Q: The target is a beta-lactamase-inhibitor-like PepSY-like domain-containing protein from Flavobacterium.

Target sequence: MKKKNLLLAILFSLTLSVGATTYESTVLPVIEGKQEKEYRKIDVSQVPADVLKSISAKYAGYSLTEAFVSEDAEYKVALLKEGNKVTAFYKATGEFIKEA

Starting nanobody: QVQLQESGGGLVQPGGSLRLSCAASGGTFSSGFMSWVRQAPGEGREWVSSILWKGGLTFYADSVKGRFTIARDNVKNTLYLLMDSLKSDDTAVYYCAKGNIIFSPTEPDHWGQGTQVTVSS

Here is the predicted structure of the unmutated complex.
Amino acid sequence: MKKKNLLLAILFSLTLSVGATTYESTVLPVIEGKQEKEYRKIDVSQVPADVLKSISAKYAGYSLTEAFVSEDAEYKVALLKEGNKVTAFYKATGEFIKEA
Amino acid sequence: QVQLQESGGGLVQPGGSLRLSCAASGGTFSSGFMSWVRQAPGEGREWVSSILWKGGLTFYADSVKGRFTIARDNVKNTLYLLMDSLKSDDTAVYYCAKGNIIFSPTEPDHWGQGTQVTVSS
């Protein structure tokens, strides 16, 4: 079992690009489950109606400026009101996930 | 049945402003989407802007973002489109539409008769 001793070659190939860390899991633990879910930009017309209704109820008076979807059908939306920018995440069903 | 009447169109110079109105009779805008759609001469219909009546979430086509503002008045049951920094490409008949998904203007539940906007130098 030398995969860890390979200086975690996968991890070293990552850290070599940054060059800041030498630990088994780096000075900062890599939060591997925290890599960003991949989102692709979509037209706001592709956002499900239930998601739009939930956004409108929570963010009264906001403008929806950009929308994105992940492979598992989670929606990331950019919202704007009078210079106040908000990013929010929703399930395709309209369930609010989080605000970023 | 709801009837929609647009007004406020006219002839303006490039850079000018107009406010369009859409009044409803025989019903209200209490739920669903209200939209502005335009049709230039010889072109298909183009979605411009929408508002989800409850909550007031707004949406804009890229071509009008930052220049146009959609607004509503729940008391007067009236939809507005405030148009600033008008360009010749904004020349079209503008229609108010009710009750459809905001990006498919081919079959709205209700249309107005349209109001002409002409931007000409």
């Amino acid at each position: 079992m030398k995969k860890k001793n390979l200086l975690l070659a996968i991890l070293f190939s990552l850290t070599l690009s940054v060059g800041a860390t030498t630990y088994e899991s780096t000075v900062l633990p890599v939060i591997e489950g925290k890599q960003e879910k991949e989102y692709r930009k979509i037209d706001v017309s592709q956002v499900p109606a239930d998601v739009l209704k939930s956004i409108s109820a929570k963010y009264a008076g906001y403008s929806l400026t950009e929308a994105f979807v992940s492979e598992d059908a989670e929606y990331k939306v950019a919202l704007l009101k009078e210079g106040n920018k908000v990013t929010a995440f929703y399930k395709a069903t309209g369930e609010f996930i989080k605000e970023a | 049945q709801v009837q929609l009447q647009e007004s406020g169109g006219g002839l303006v110079q490039p850079g000018g402003s107009l406010r369009l109105s859409c009044a409803a009779s025989g019903g209200t805008f209490s739920s669903g989407f209200m939209s502005w759609v335009r049709q230039a001469p010889g072109e298909g219909r183009e979605w411009v802007s929408s508002i989800l009546w409850k909550g007031g979430l707004t949406f804009y086509a890229d071509s009008v973002k930052g220049r146009f503002t959609i607004a509503r008045d729940n008391v007067k049951n009236t939809l507005y489109l405030l148009m600033d920094s008008l360009k010749s490409d904004d020349t079209a008949v503008y229609y108010c539409a009710k009750g459809n998904i905001i990006f498919s203007p081919t079959e709205p539940d209700h249309w107005g008769q349209g109001t002409q906007v002409t931007v000409s130098s």

A: All structures and binding outcomes here are predictions, not measurements.

Q: Numbering each chain sequentially, binder Leu57 in CDR2 lies against target Ile55, Ser56, Tyr62 and Leu64, and its backbone hydrogen-bonds to Ser56. What does Leu57 to Ile do?

A: Predicted binding is weaker, so the starting design remains the running best. The variant cannot be placed reliably on the target. Isoleucine is also hydrophobic but branches closer to the backbone, which suggests that shape matters here.

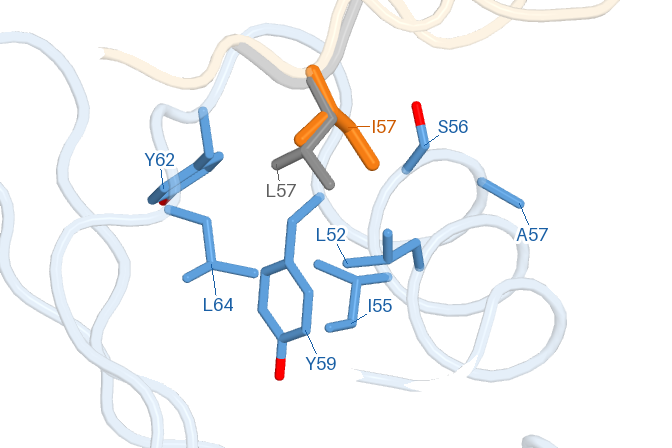
Leu57 to Ile is overlaid on the earlier pose, with the old side chain gray, the new one orange, and target residues including Ile55, Tyr62 and Leu64 blue. Throughout, dashed lines are the polar contacts of just the one model drawn; the description keeps to bonds found in a majority of the models.

Q: In CDR3, binder Phe103 rests on target Val44 and Ser45. How does Phe103 to Val fare?

A: It is favored by the calculation and becomes the running best. Val103 touches only Ser45, while binder Ile102 gains contact with target Ser45 and binder Thr58 settles against target Ser63. The smaller side chain may let its neighbor move closer.

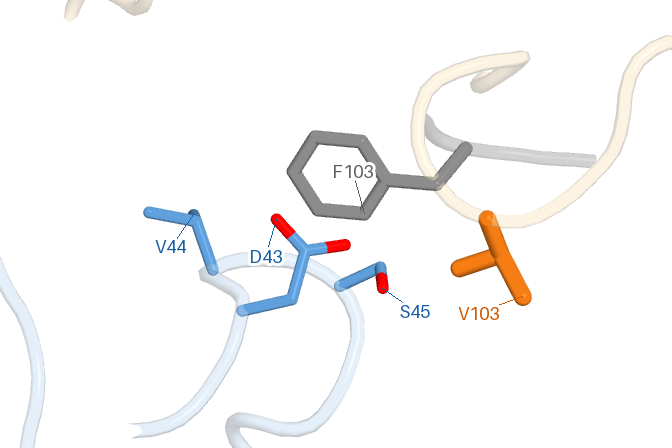
Phe103 to Val is shown beside target Asp43, Val44 and Ser45.

Q: What about binder Leu57 to Thr, where leucine spans target Ile55, Ser56, Tyr62 and Leu64?

A: The predicted effect is strongly negative, and the change is dropped. No dependable binding arrangement emerges. Threonine is probably too short and polar for this largely hydrophobic patch.

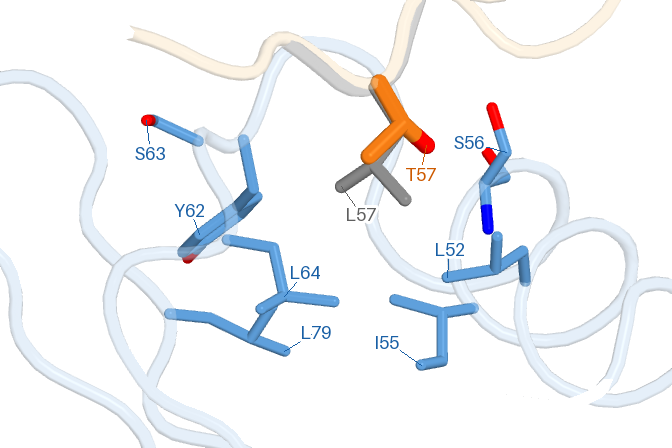
Leu57 to Thr is overlaid on the earlier pose near target Ile55, Tyr62 and Leu64.

Q: And binder Leu57 to Ser, facing that same patch?

A: Predicted binding is much weaker, with no trustworthy placement, so leucine stays. Serine is smaller still and would presumably leave the target's nonpolar side chains uncovered.

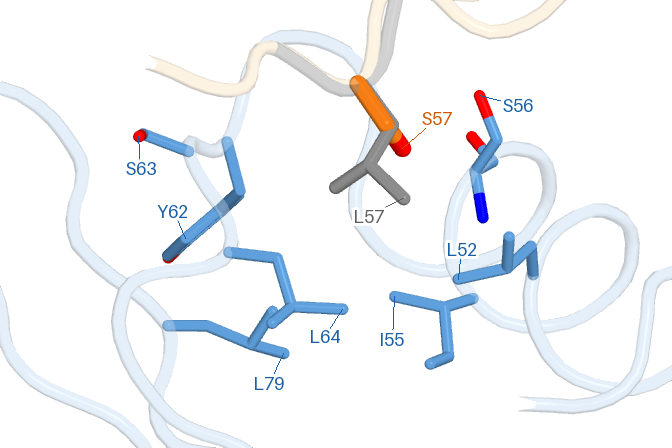
Leu57 to Ser is overlaid on the earlier pose near target Ile55, Leu64 and Leu79.

Q: One design combines binder Gly56 to His, Phe59 to Met and Ile102 to Leu. In CDR2, the glycine backbone hydrogen-bonds to target Ser56 and the phenylalanine covers target Val44, Leu52 and Leu64; in CDR3, the isoleucine meets target Ser45. What happens?

A: The combination is disfavored by the calculation and is not kept. His56 only grazes target Ser56, Gly61 and Tyr62, while Met59 and Leu102 retain the old partners. Binder Trp47 gains contact with target Val44, but binder Leu57 and Thr58 lose their packing against target Leu64 and Ser63, respectively. CDR2 may sit less snugly, though no single change can be blamed.

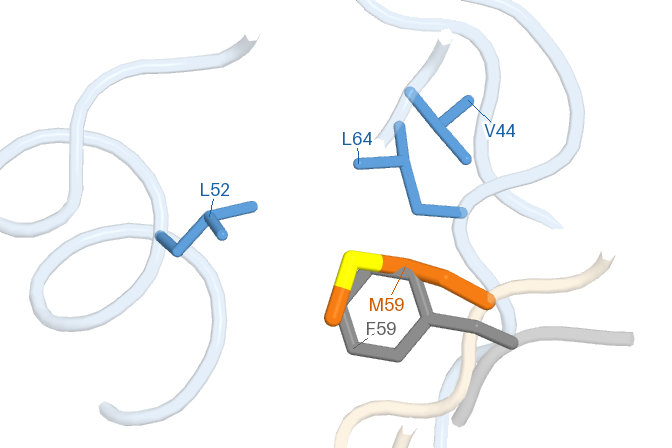
Phe59 to Met is shown with target Val44, Leu52 and Leu64.

Q: The binder's Leu52, in CDR2, leans on a target helix at Leu52, Lys53 and Ser56. What comes of Leu52 to Gln?

A: The calculation strongly disfavors it, and the running best stands. The complex is too uncertain to assign new contacts. A polar amide is plausibly a poor substitute for leucine's nonpolar surface against this helix.

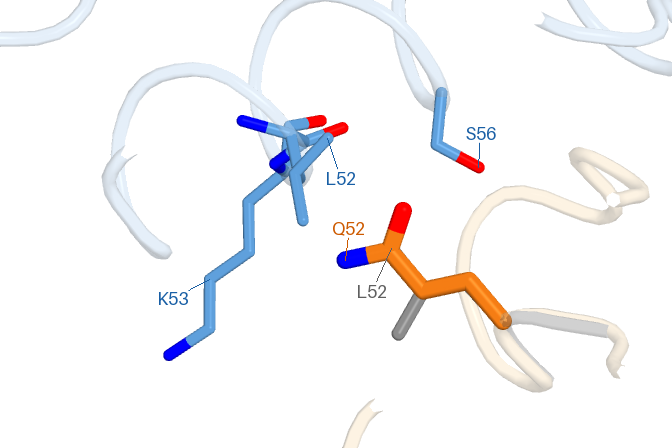
Binder Leu52 to Gln is overlaid on the earlier pose beside target Leu52, Lys53 and Ser56.

Q: Binder Gly55 in CDR2 shares a backbone hydrogen bond with target Gly61. What is the effect of Gly55 to Met?

A: Predicted binding is far weaker, so glycine is retained. The binder finds no reliable position. The loop may need a backbone conformation that glycine adopts easily, or it may lack room for a side chain.

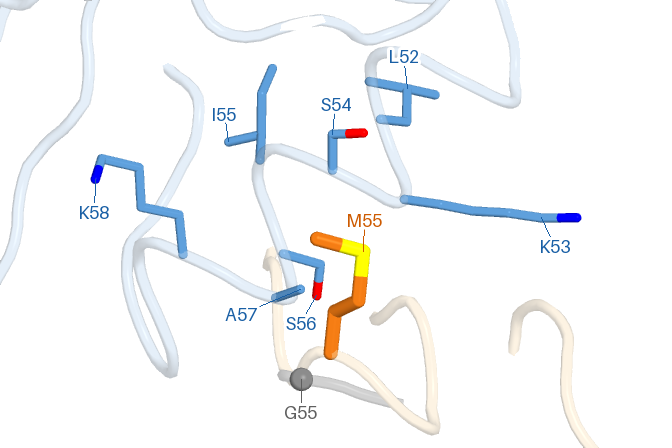
Gly55 to Met is overlaid on the earlier pose near target Lys53, Ser56 and Ala57.

Q: Suppose the binder takes Thr58 to Lys, Val103 to Phe and Pro105 to Gly together. Thr58 in CDR2 pairs its backbone with target Tyr62 and Leu64, touches Ser63, and makes further hydrogen bonds to Tyr62 and Ser63. In CDR3, Val103 touches target Ser45, and Pro105 has no consistent partner. What follows?

A: The predicted effect is large and positive, and all three changes enter the running best. Lys58 keeps the backbone pairing and the packing against Ser63, without the further hydrogen bonds. Phe103 again reaches target Val44 and Ser45, Gly105 makes no lasting contact, and binder framework residue Tyr60 now meets target Ser63.

Since Phe103 restores the starting residue, the advantage over the start lies with Lys58, Gly105 or both. Glycine might relax CDR3, but the contributions cannot be separated.

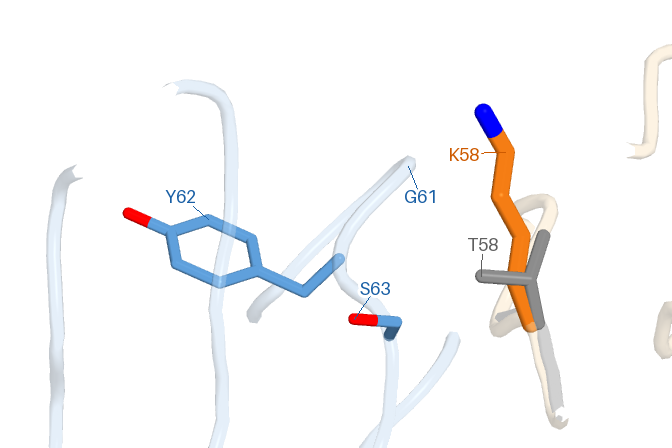
Thr58 to Lys is shown with target Gly61, Tyr62 and Ser63.

Q: Binder Leu57 now touches target Leu52 as well as Ile55, Ser56, Tyr62 and Leu64. How does Leu57 to Phe compare?

A: It is heavily disfavored by the calculation and is set aside, with no well-defined complex. Hydrophobicity alone seems insufficient, as the rigid ring may be too bulky for a space that suits leucine.

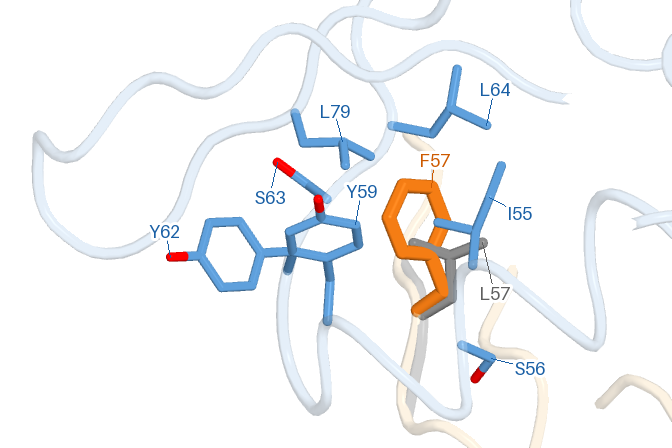
Leu57 to Phe is overlaid on the earlier pose among target Ile55, Tyr59, Tyr62 and Leu64.

Q: What about binder Gly55 to Tyr, Leu57 to Asp and Ile102 to Gly? The glycine bonds to target Gly61, the leucine occupies its hydrophobic patch, and the isoleucine just brushes target Val44.

A: Predicted binding is much weaker, and none of these is carried forward. The binder's placement is unresolved. Burying aspartate's charge could be costly, as could crowding position 55, but this design does not distinguish the causes.

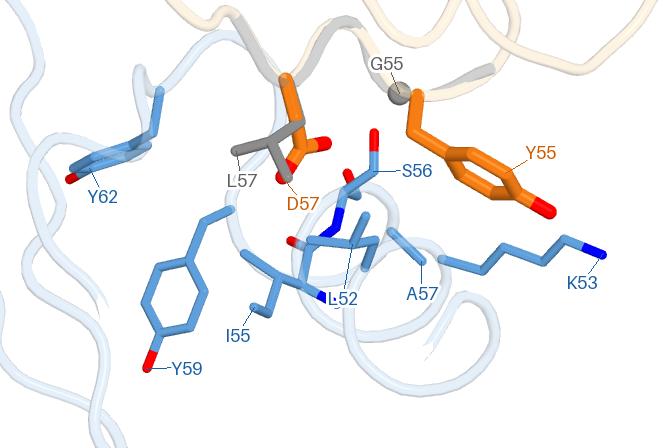
Leu57 to Asp and Gly55 to Tyr are overlaid on the earlier pose near target Ile55, Ser56 and Tyr62.

Q: In CDR1, binder Phe33 makes only glancing contact with target Leu52. What does Phe33 to Ile do?

A: It has a large negative predicted effect, so Phe33 stays. Ile33 has no persistent target contact, and binder Leu52 loses touch with target Lys53. The ring may matter mainly as a support for neighboring CDR2.

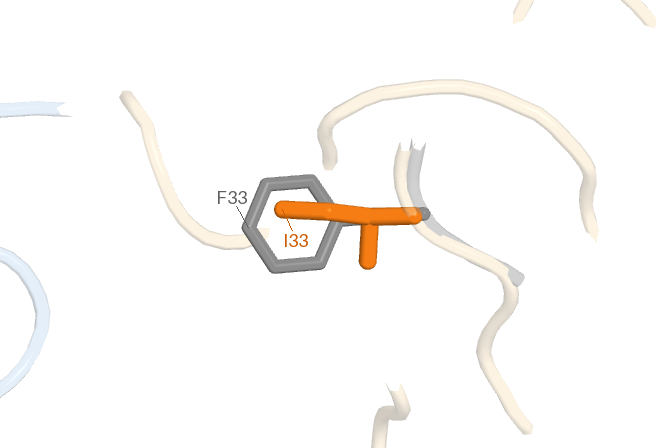
Phe33 to Ile is shown with the old binder overlaid on the new pose and no target residue close enough to draw.

Q: Binder Gly55 and Gly56 hydrogen-bond through their backbones to target Gly61 and Ser56, respectively, while binder Phe103 lies on target Val44 and Ser45. What happens with Gly55 to Tyr, Gly56 to Leu and Phe103 to Gln together?

A: This design has far weaker predicted binding and is discarded. Its position on the target is too uncertain to describe. Two bulky replacements for glycine could distort the CDR2 turn, though losing the Phe103 ring may also contribute.

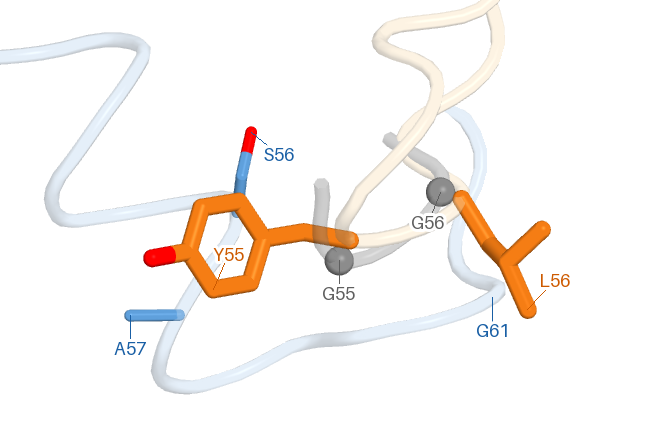
Gly55 to Tyr and Gly56 to Leu are shown with target Ser56, Ala57 and Gly61.

Q: How does binder Leu52 to Asp fare, given that the leucine rests on target Leu52, Lys53 and Ser56?

A: The calculation disfavors it by a wide margin, leaving the running best unchanged. Asp52 touches and hydrogen-bonds to target Ser56 but lets go of the other two residues. The backbones of binder Lys54 and Gly56 lose their bonds to Ser56, and binder Leu57 loses target Leu64.

Binder Phe33 now presses on target Leu52, and binder Trp47 on target Val44 and Ser45. These gains apparently cannot make up for the disturbed CDR2 contacts.

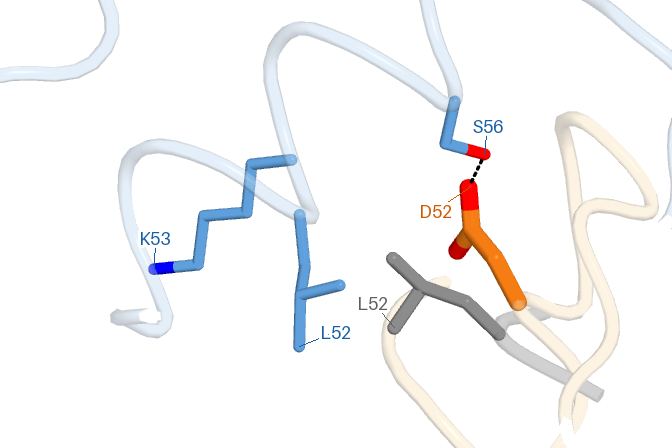
Binder Leu52 to Asp is shown beside target Leu52, Lys53 and Ser56.

Q: What does binder Leu57 to Thr do in the current running best, where leucine contacts target Leu52, Ile55, Ser56, Tyr62 and Leu64?

A: Again the predicted effect is strongly negative, and leucine remains. No reliable complex emerges, suggesting that the changes elsewhere have not eased the need for leucine's nonpolar reach.

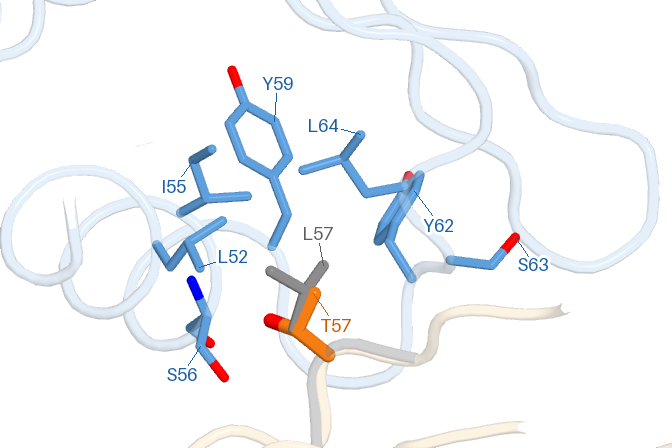
Leu57 to Thr is overlaid on the earlier pose near target Leu52, Ile55, Tyr62 and Leu64.

Q: And binder Leu52 to Glu, replacing the leucine that meets target Leu52, Lys53 and Ser56?

A: Predicted binding is weaker, so the change is not kept. Glu52 touches only target Ser56 and hydrogen-bonds to it. Binder Phe33 settles on target Leu52 and binder Lys58 bonds to the backbone of target Gly61, but binder Lys54 loses its bond to target Ser56 and binder Tyr60 leaves target Ser63. As with aspartate, a new hydrogen bond seems a poor trade for nonpolar packing.

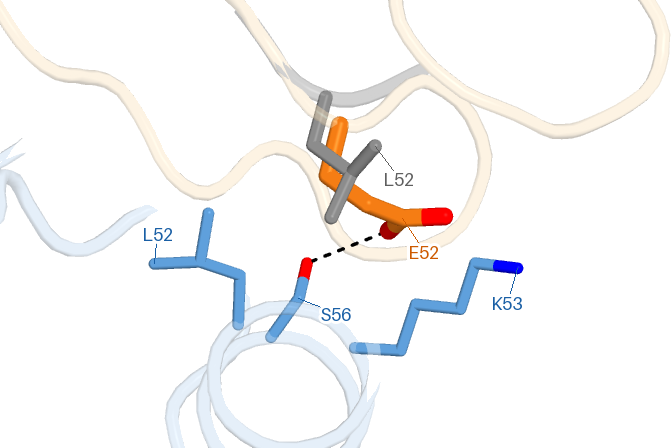
Binder Leu52 to Glu is shown with target Leu52, Lys53 and Ser56.

Q: Binder Ile101 in CDR3 has no regular partner on the target. What comes of Ile101 to Thr?

A: Predicted binding is stronger, making this the running best. Thr101 has no lasting target contact either, but binder Ile102 now rests on target Val44 and Leu52, while binder Phe103 releases Val44. The benefit is probably indirect, through a shift in the loop.

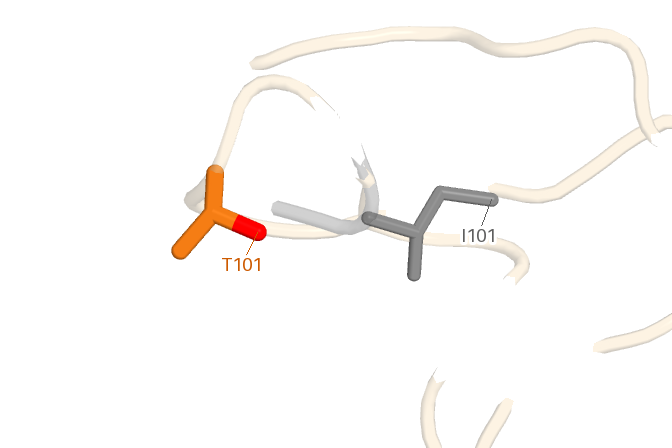
Ile101 to Thr is shown with the old binder overlaid on the new pose and no target residue near enough to draw.

Q: Binder Lys58 pairs its backbone with target Tyr62 and Leu64 and lies against Ser63. How does Lys58 to Leu compare?

A: It is strongly disfavored by the calculation, so lysine stays. Leu58 keeps those interactions and adds packing against target Gly61 and Tyr62, so the contacts do not explain the result.

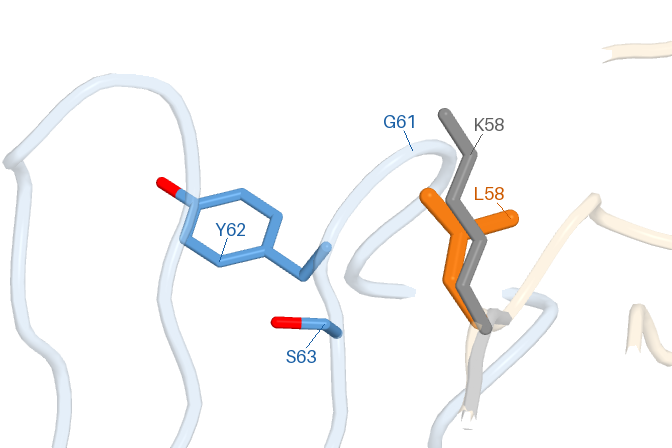
Lys58 to Leu is shown beside target Gly61, Tyr62 and Ser63.

Q: What about binder Leu52 to Phe, Gly55 to Leu and Phe103 to Leu? The existing leucine touches target Leu52, Lys53 and Ser56, the glycine bonds to target Gly61, and the phenylalanine meets target Ser45.

A: The predicted effect is large and negative, and the running best is unchanged. The variant has no dependable placement. Every design that replaces Gly55 fares similarly, making it a plausible cause, but the other two changes may share responsibility.

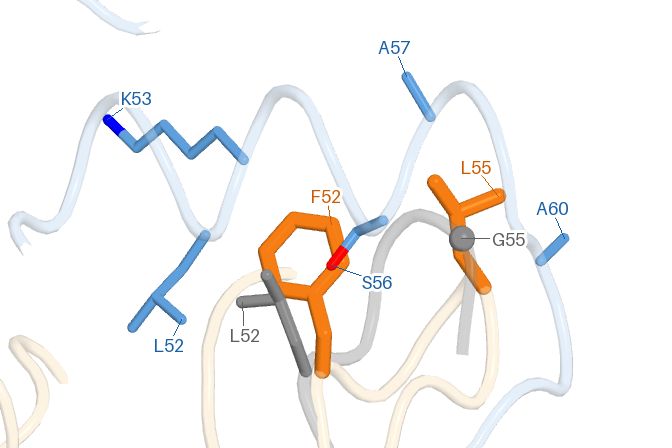
Binder Gly55 to Leu and Leu52 to Phe are overlaid on the earlier pose near target Leu52, Lys53 and Ser56.

Q: Which design is best overall?

A: The one carrying Thr58 to Lys, Ile101 to Thr and Pro105 to Gly, with Phe103 as in the start. Its predicted binding is far stronger than the starting design's, and its interface is modelled with confidence.

Final nanobody: QVQLQESGGGLVQPGGSLRLSCAASGGTFSSGFMSWVRQAPGEGREWVSSILWKGGLKFYADSVKGRFTIARDNVKNTLYLLMDSLKSDDTAVYYCAKGNTIFSGTEPDHWGQGTQVTVSS

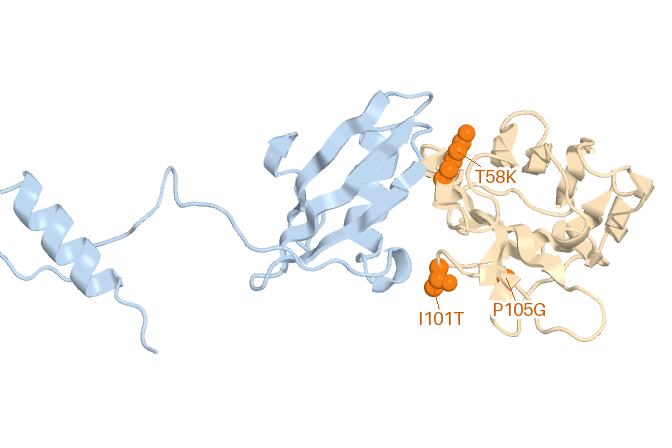
The final complex shows the target in pale blue and the binder in pale orange, with side chains that differ from the start as orange spheres.

Q: What does this target want from a binder?

A: The predictions favor an interface built around CDR2. The backbone at binder position 58 pairs with target Tyr62 and Leu64, binder Gly55 bonds to target Gly61, and the backbones of binder Lys54, Gly56 and Leu57 bond to target Ser56. Nonpolar side chains surround these bonds: binder Leu52 lies on the helix, Leu57 fills the patch around target Ile55, Tyr62 and Leu64, and binder Phe59 and Ile102 cover target Val44 and Leu52.

Elsewhere in the binder, they prefer phenylalanine to isoleucine at 33, lysine to leucine at 58, and threonine to isoleucine at 101. Gly105 is favored as part of a combination, and position 103 accommodates valine or phenylalanine. They argue against polar or acidic side chains at 52, bulky replacements for Gly55 and possibly Gly56, and every substitute tried for Leu57, even hydrophobic ones.